A binder to this site on phosphopantetheine adenylyltransferase from Sphaerochaeta had to deal with mixed chemistry: greasy side chains lay among charged groups and exposed backbone, and burying a polar group without a partner costs energy. The structures here were all predicted, and the binding changes came from a computational assessment of those interfaces, with nothing measured.

Target sequence: MSVLSRTAILPGSFDPPTNGHIDIIERSARLYEKLYVVVAENVQKQCLFTAEERMDMLRQILCDHKNIEVVSYRGLVVDFARDHQVGVMIRGVRALVDFGYEFELAMTNKQLNPNLEVLFMPTSPKYFQLRSSAIKEMAAYGADISPMVPPLVVQMMRNRIKLLTL

Starting minibinder, 74 residues: PSLLEIAIEIFTSVVREQVEDGEVDFEEAFERFLERFEDWLEENGLSLDDISDDEFEEIRRRFELFFRFNFNYD

Each step altered the incumbent, the best binder so far, and its changes were carried forward only if predicted binding improved.

## Step 1: F71N, N72L, Y73F

Predicted binding after F71N, N72L and Y73F was on par with the incumbent's. At the end of binder helix 3, position 71 traded target N42, G75 and L76 for G12 and A40. In the tail, F73 lacked tyrosine's packing on target G12 and backbone bond to S13, while L72 gained a backbone hydrogen bond with target Q44, perhaps compensating.

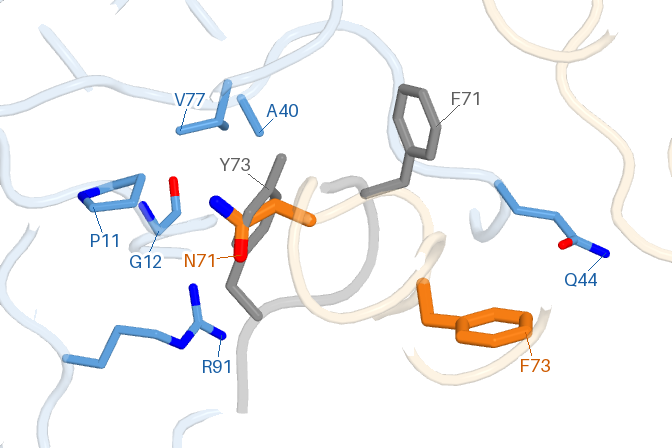
Y73F and F71N near target P11, G12, A40 and Q44, with the old binder laid onto the new pose, old side chains gray, new ones orange and target residues blue. In every panel, a dashed line is a polar contact in that particular model; the discussion ignores those that don't recur across predictions.

## Step 2: E9R, F56M, F69L

Predicted affinity for the E9R, F56M, F69L variant stayed about the same. Binder positions 9 and 56 made no lasting target contact. On helix 3, leucine 69 still reached target M89, R91, L105 and N109, apparently an adequate hydrophobic substitute in this setting.

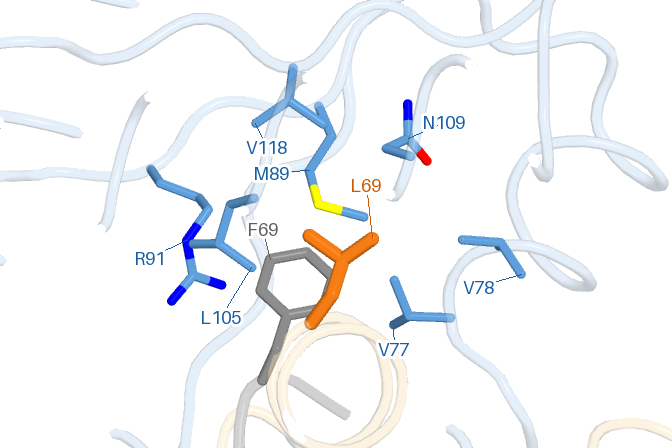
F69L among target M89, R91, L105 and N109.

## Step 3: E9S, R61F

After E9S and R61F, computed affinity was essentially unchanged. Helix 3 lost its salt bridge from R61 to target E104, and neither new side chain engaged the target. That ion pair probably contributed little, as is common where water competes for the charges.

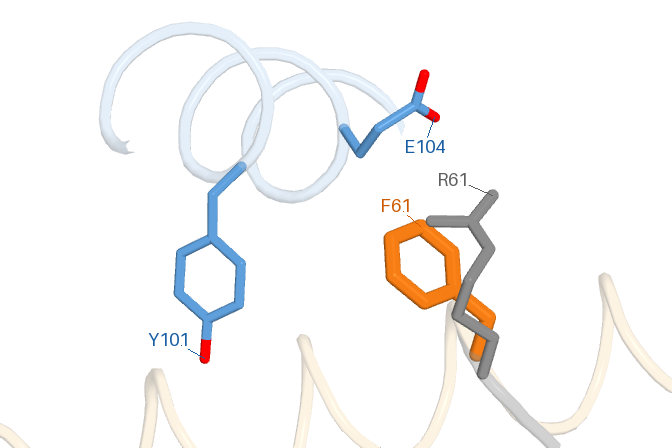
R61F beside target Y101 and E104.

## Step 4: P1M, E9Q, R62N

For P1M, E9Q and R62N, the prediction was no real difference. Binder positions 1 and 9 had no stable partners afterwards, and position 62 on helix 3 only grazed target T108 with either side chain, so there seemed little to lose.

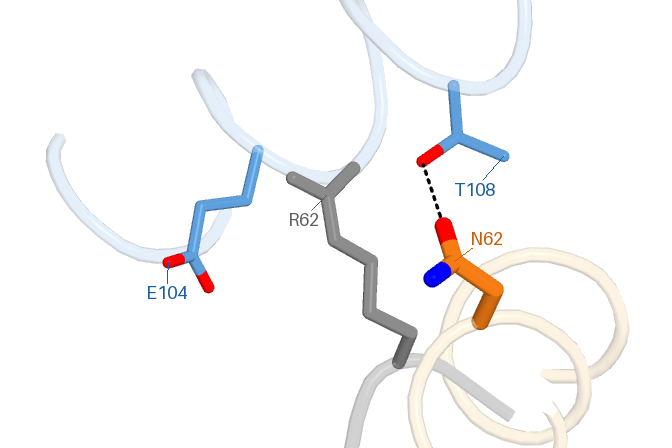
R62N beside target E104 and T108.

## Step 5: F66K, Y73I

Modelled binding after F66K and Y73I was worse than the incumbent's. Binder F66, on helix 3, had rested against target L76, T108 and L112, and Y73 against target G12. The variant could not be placed reliably, so its contacts were unknown. A charged lysine would plausibly suit those leucines poorly, but the tail lost a ring too.

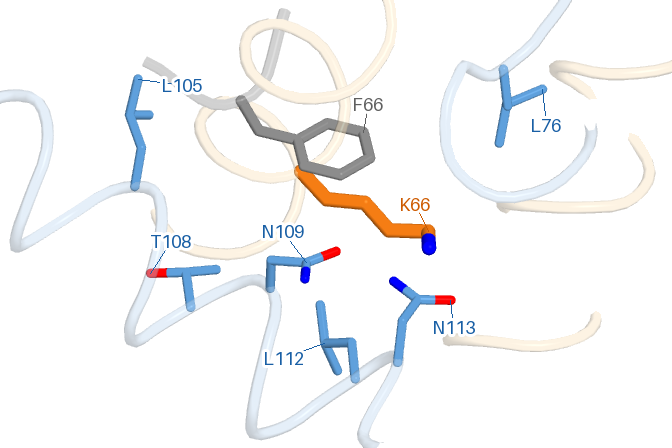
F66K with target L76, T108 and L112.

## Step 6: I8H, V24M

Expected affinity for the I8H, V24M variant held roughly level. On helix 1, position 8 moved from target T108 and Q111 to L112, while binder loop residue 24 switched from target V43 to N42. Both looked like even trades between neighbouring surfaces.

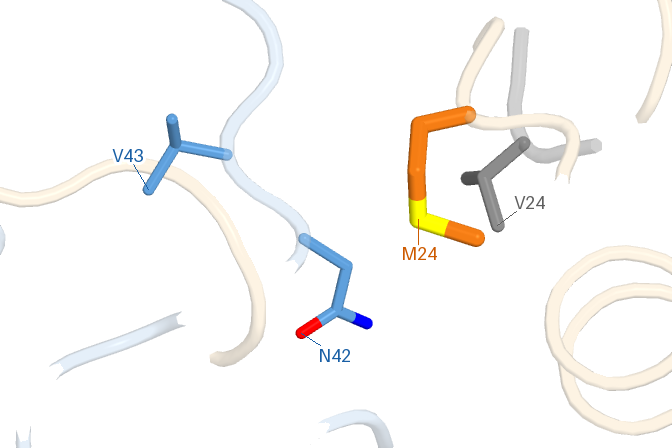
V24M beside target N42 and V43.

## Step 7: F63T, Y73F

After F63T and Y73F, predicted affinity was far higher, and this became the incumbent. Tyrosine 73 had lain against target G12; phenylalanine nestled among P11, G12, A40, V77 and R91. Shedding the hydroxyl probably eased burial in this largely nonpolar pocket. Binder R62 also gained hydrogen bonds to target T108 and Q111.

Position 63 on helix 3 made no stable target contact either way, but could have acted through the fold, so neither change earned sole credit. Y73F had missed this packing alongside F71N and N72L, suggesting that its surroundings mattered.

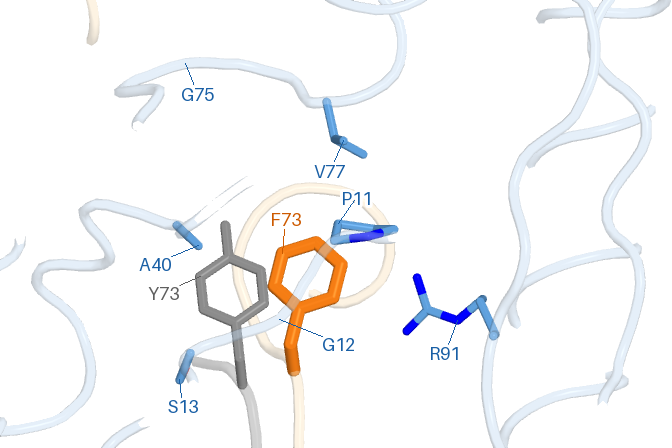
Y73F among target P11, G12, A40, V77 and R91.

## Step 8: F69V, F73K

For F69V and F73K, the prediction was far weaker binding. Binder F69 had by now been enclosed by target V77, V78, M89, R91, L105, A106, N109 and V118; valine reached only L105. Lysine 73 left its pocket to hydrogen-bond with target Q46, and the pose shifted. Vacating both hydrophobic pockets likely explained the large loss.

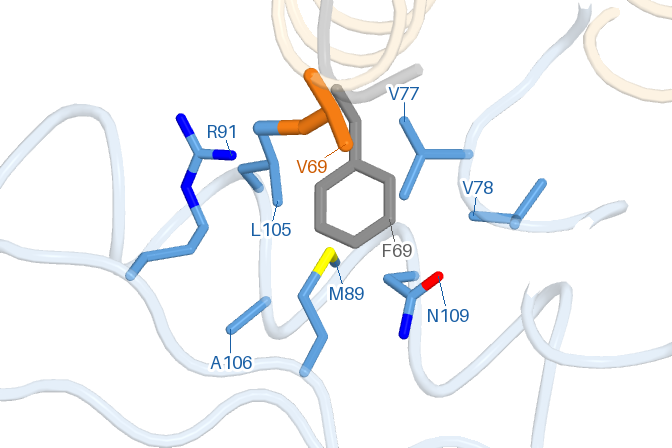
F69V among target V78, M89, L105 and N109.

## Step 9: I8L, R62L, F69L

Computed binding after I8L, R62L and F69L fell below the incumbent's. Binder L8 still met target L112, but L62 could not replace arginine's hydrogen bonds to target T108 and Q111. Leucine 69 made the same contacts as in step 2, now a retreat from phenylalanine's fuller fit. Either loss could have been responsible.

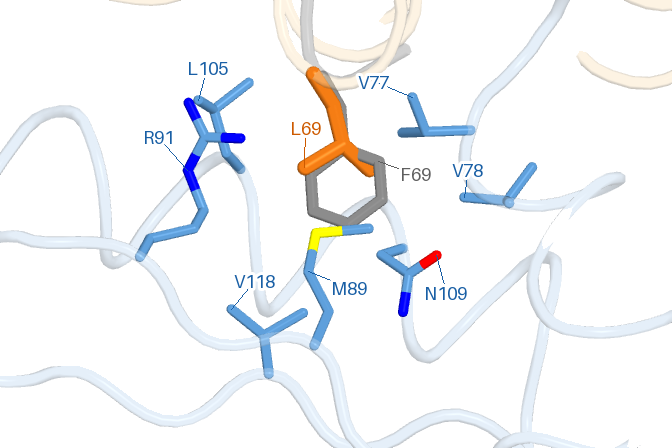
F69L among target V78, M89, L105 and V118.

## Step 10: F71V, F73L

Predicted affinity for the F71V, F73L variant went down. Binder F71 had covered target G75 and L76, which valine merely brushed. Leucine 73 stayed in its pocket but no longer reached target R91. The smaller aliphatic groups seemed unable to match the rings' reach.

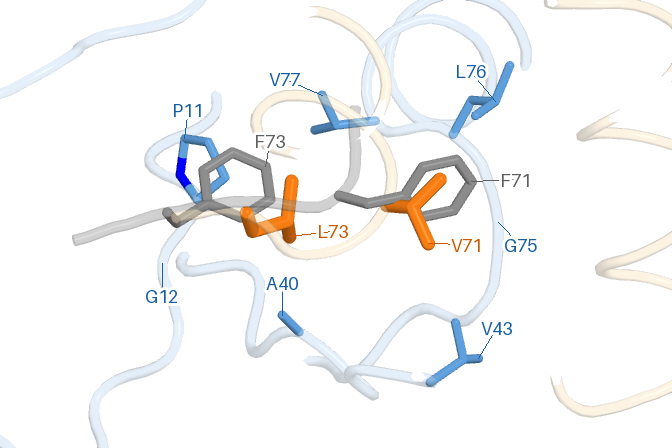
F73L and F71V near target P11, A40, G75 and L76.

## Step 11: F66V, F71Q

After F66V and F71Q, modelled affinity was far lower. Binder V66 scarcely reached target L112, and Q71 left target G75 and L76 for V43 and a hydrogen bond to the Q44 backbone. Binder F69 also lost its backbone bond to target R91. The new polar contacts apparently could not repay the lost aromatic packing.

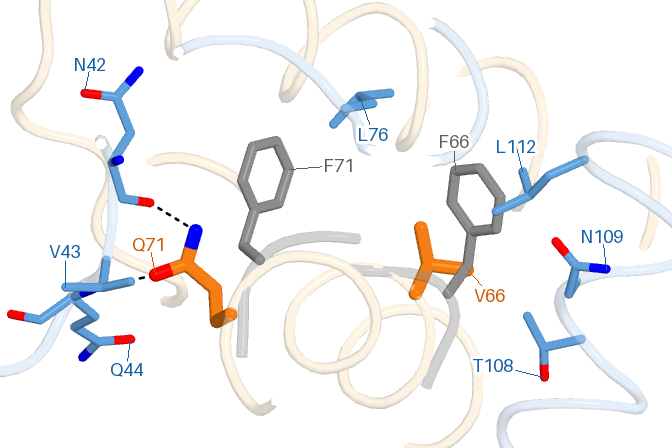
F71Q and F66V near target V43, Q44, L76 and L112.

## Step 12: G22E, D74I

For G22E and D74I, the prediction was little difference. Binder loop residue E22 gained a backbone hydrogen bond to target R74. At the binder's terminus, I74 kept its backbone bond to target H21 and exchanged the one to R94 for packing against G92 and R94, seemingly a fair swap.

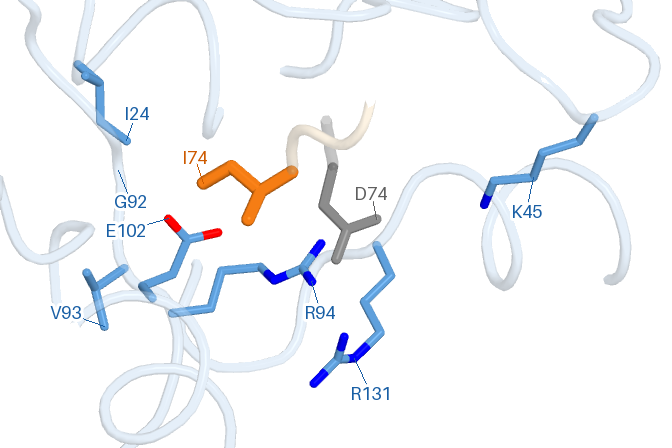
D74I near target G92, V93 and R94.

## Step 13: R62Q, F66Y, R68D

Predicted binding after R62Q, F66Y and R68D was better than the incumbent's, and these helix 3 changes were kept. Tyrosine 66 preserved the ring's contact with target L112, adding T108 and a hydrogen bond to N113. Aspartate 68 added a hydrogen bond to target Y101, which arginine had only leaned on, while glutamine 62 retained the bond to target T108 but not Q111. Adding polar partners while preserving packing plausibly helped, though no change was tested alone.

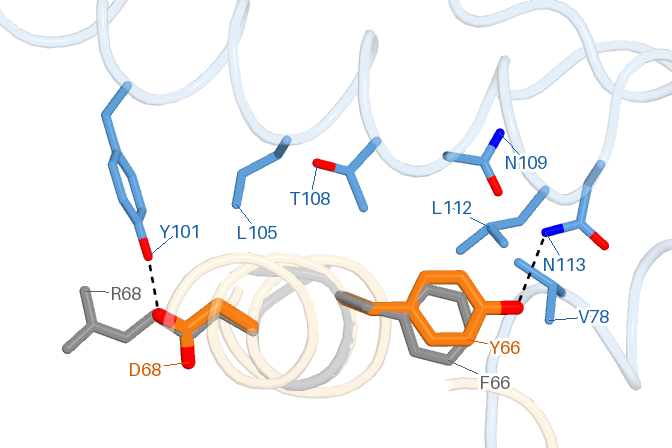
F66Y and R68D near target Y101, T108, L112 and N113.

## Step 14: I8L, T12A

Computed affinity for the I8L, T12A variant went up, making it the incumbent. Local contacts hardly explained why: on helix 1, position 8 still met target L112 and position 12 remained marginal. The helices may have settled differently, since binder R16 regained target L76 and Q62 gained a hydrogen bond to target Q111.

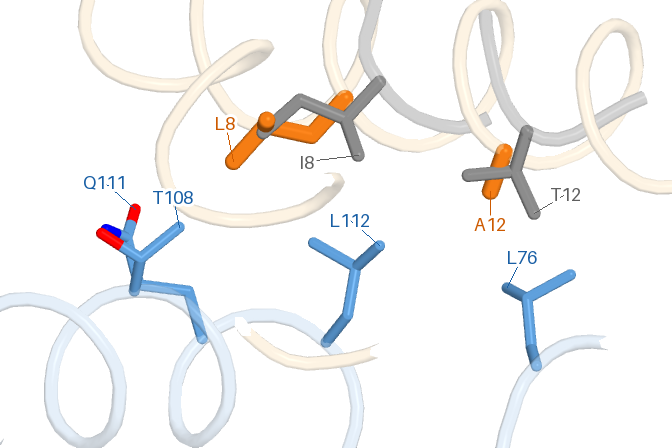
I8L and T12A near target L76, T108, Q111 and L112.

## Step 15: L4S, F69A, F73W

After L4S, F69A and F73W, expected affinity was lower. Binder position 4 remained peripheral on helix 1. Alanine 69 touched only target L105, and tryptophan 73 kept target P11 and V77 but lost G12, A40 and R91. One side chain was probably too small for its pocket, and the other possibly too large.

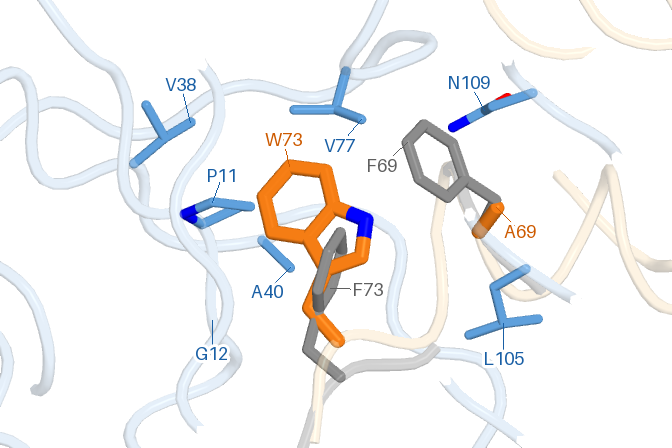
F73W and F69A near target P11, A40, V77 and L105.

## Step 16: G22E, V24S

For G22E and V24S, the prediction was weaker binding. Binder position 22 only skimmed target R74 before and after, while position 24 lost its backbone hydrogen bond to target Q44. Since G22E and V24M had been tolerated in other combinations, the small, polar serine may have supported this loop less well.

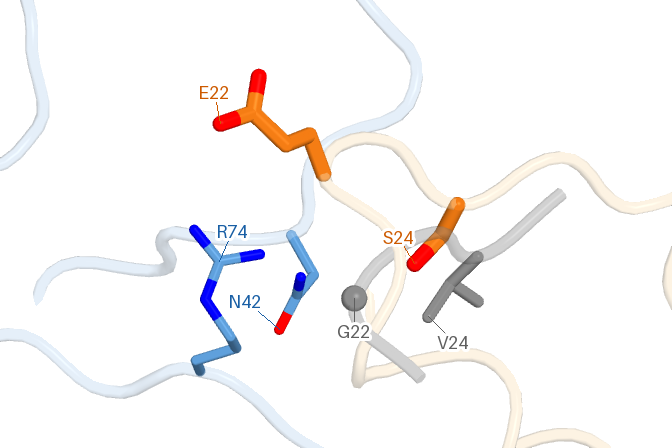
V24S and G22E near target N42 and R74.

## Step 17: Y66H, N70V

Modelled binding after Y66H and N70V was far worse than the incumbent's. Histidine 66 kept much of the packing but lost target N109 and the hydrogen bond to N113. Binder N70, also on helix 3, had hydrogen-bonded to the backbone of target V77 and V78, which valine's side chain could not do. Stranding those polar groups was probably costly.

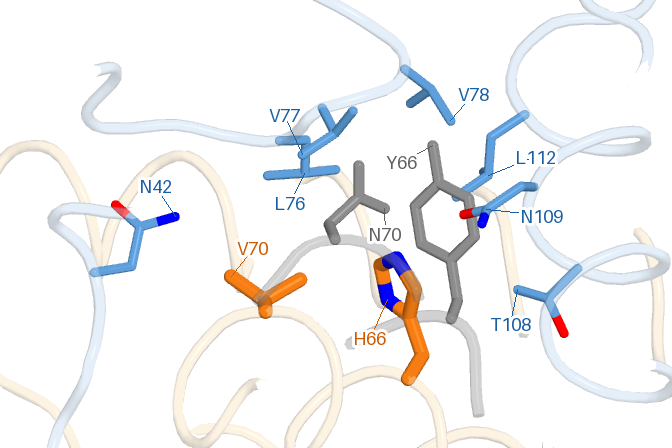
Y66H and N70V near target L76, V77, V78 and L112.

## What the target wanted

The best design came from step 14 and carried I8L, T12A, R62Q, F63T, F66Y, R68D and Y73F. It was predicted to bind far better than the start, with a confidently modelled interface.

Final sequence: PSLLEIALEIFASVVREQVEDGEVDFEEAFERFLERFEDWLEENGLSLDDISDDEFEEIRRQTELYFDFNFNFD

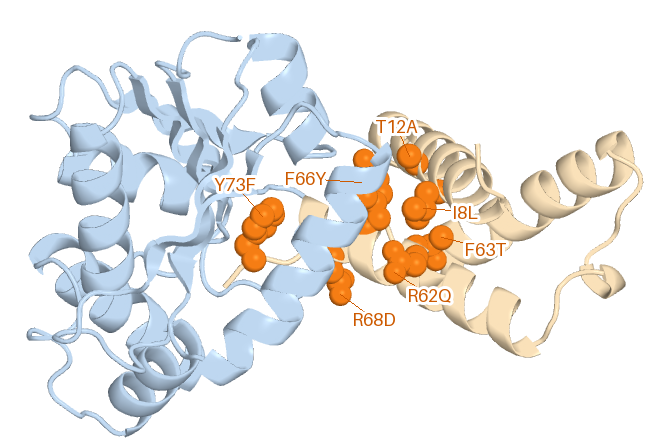
The final complex, with the target pale blue, the binder pale orange and side chains that differ from the start as orange spheres.

The predictions favored an interface carried by aromatic residues on helix 3 and the tail. Binder F69 filled the pocket around target M89, L105 and V118, F73 filled the one around target P11, A40 and V77, and F71 covered target G75 and L76. Binder Y66 combined packing against target L112 with a hydrogen bond to N113.

Around those rings, they favored polar side chains with definite partners: N70 for the target's V77 and V78 backbone, D68 for target Y101, and Q62 for target T108 and Q111. Leucine 8 with alanine 12 suited helix 1, and valine or methionine suited binder position 24, while positions 9, 61 and 74 tolerated the substitutions tried.

Because changes came in groups, these preferences remained inferences. The predictions argued against shrinking the rings at binder positions 66, 69, 71 and 73, putting lysine at 66 or 73, using serine at 24, or removing the hydrogen-bonding amide at 70.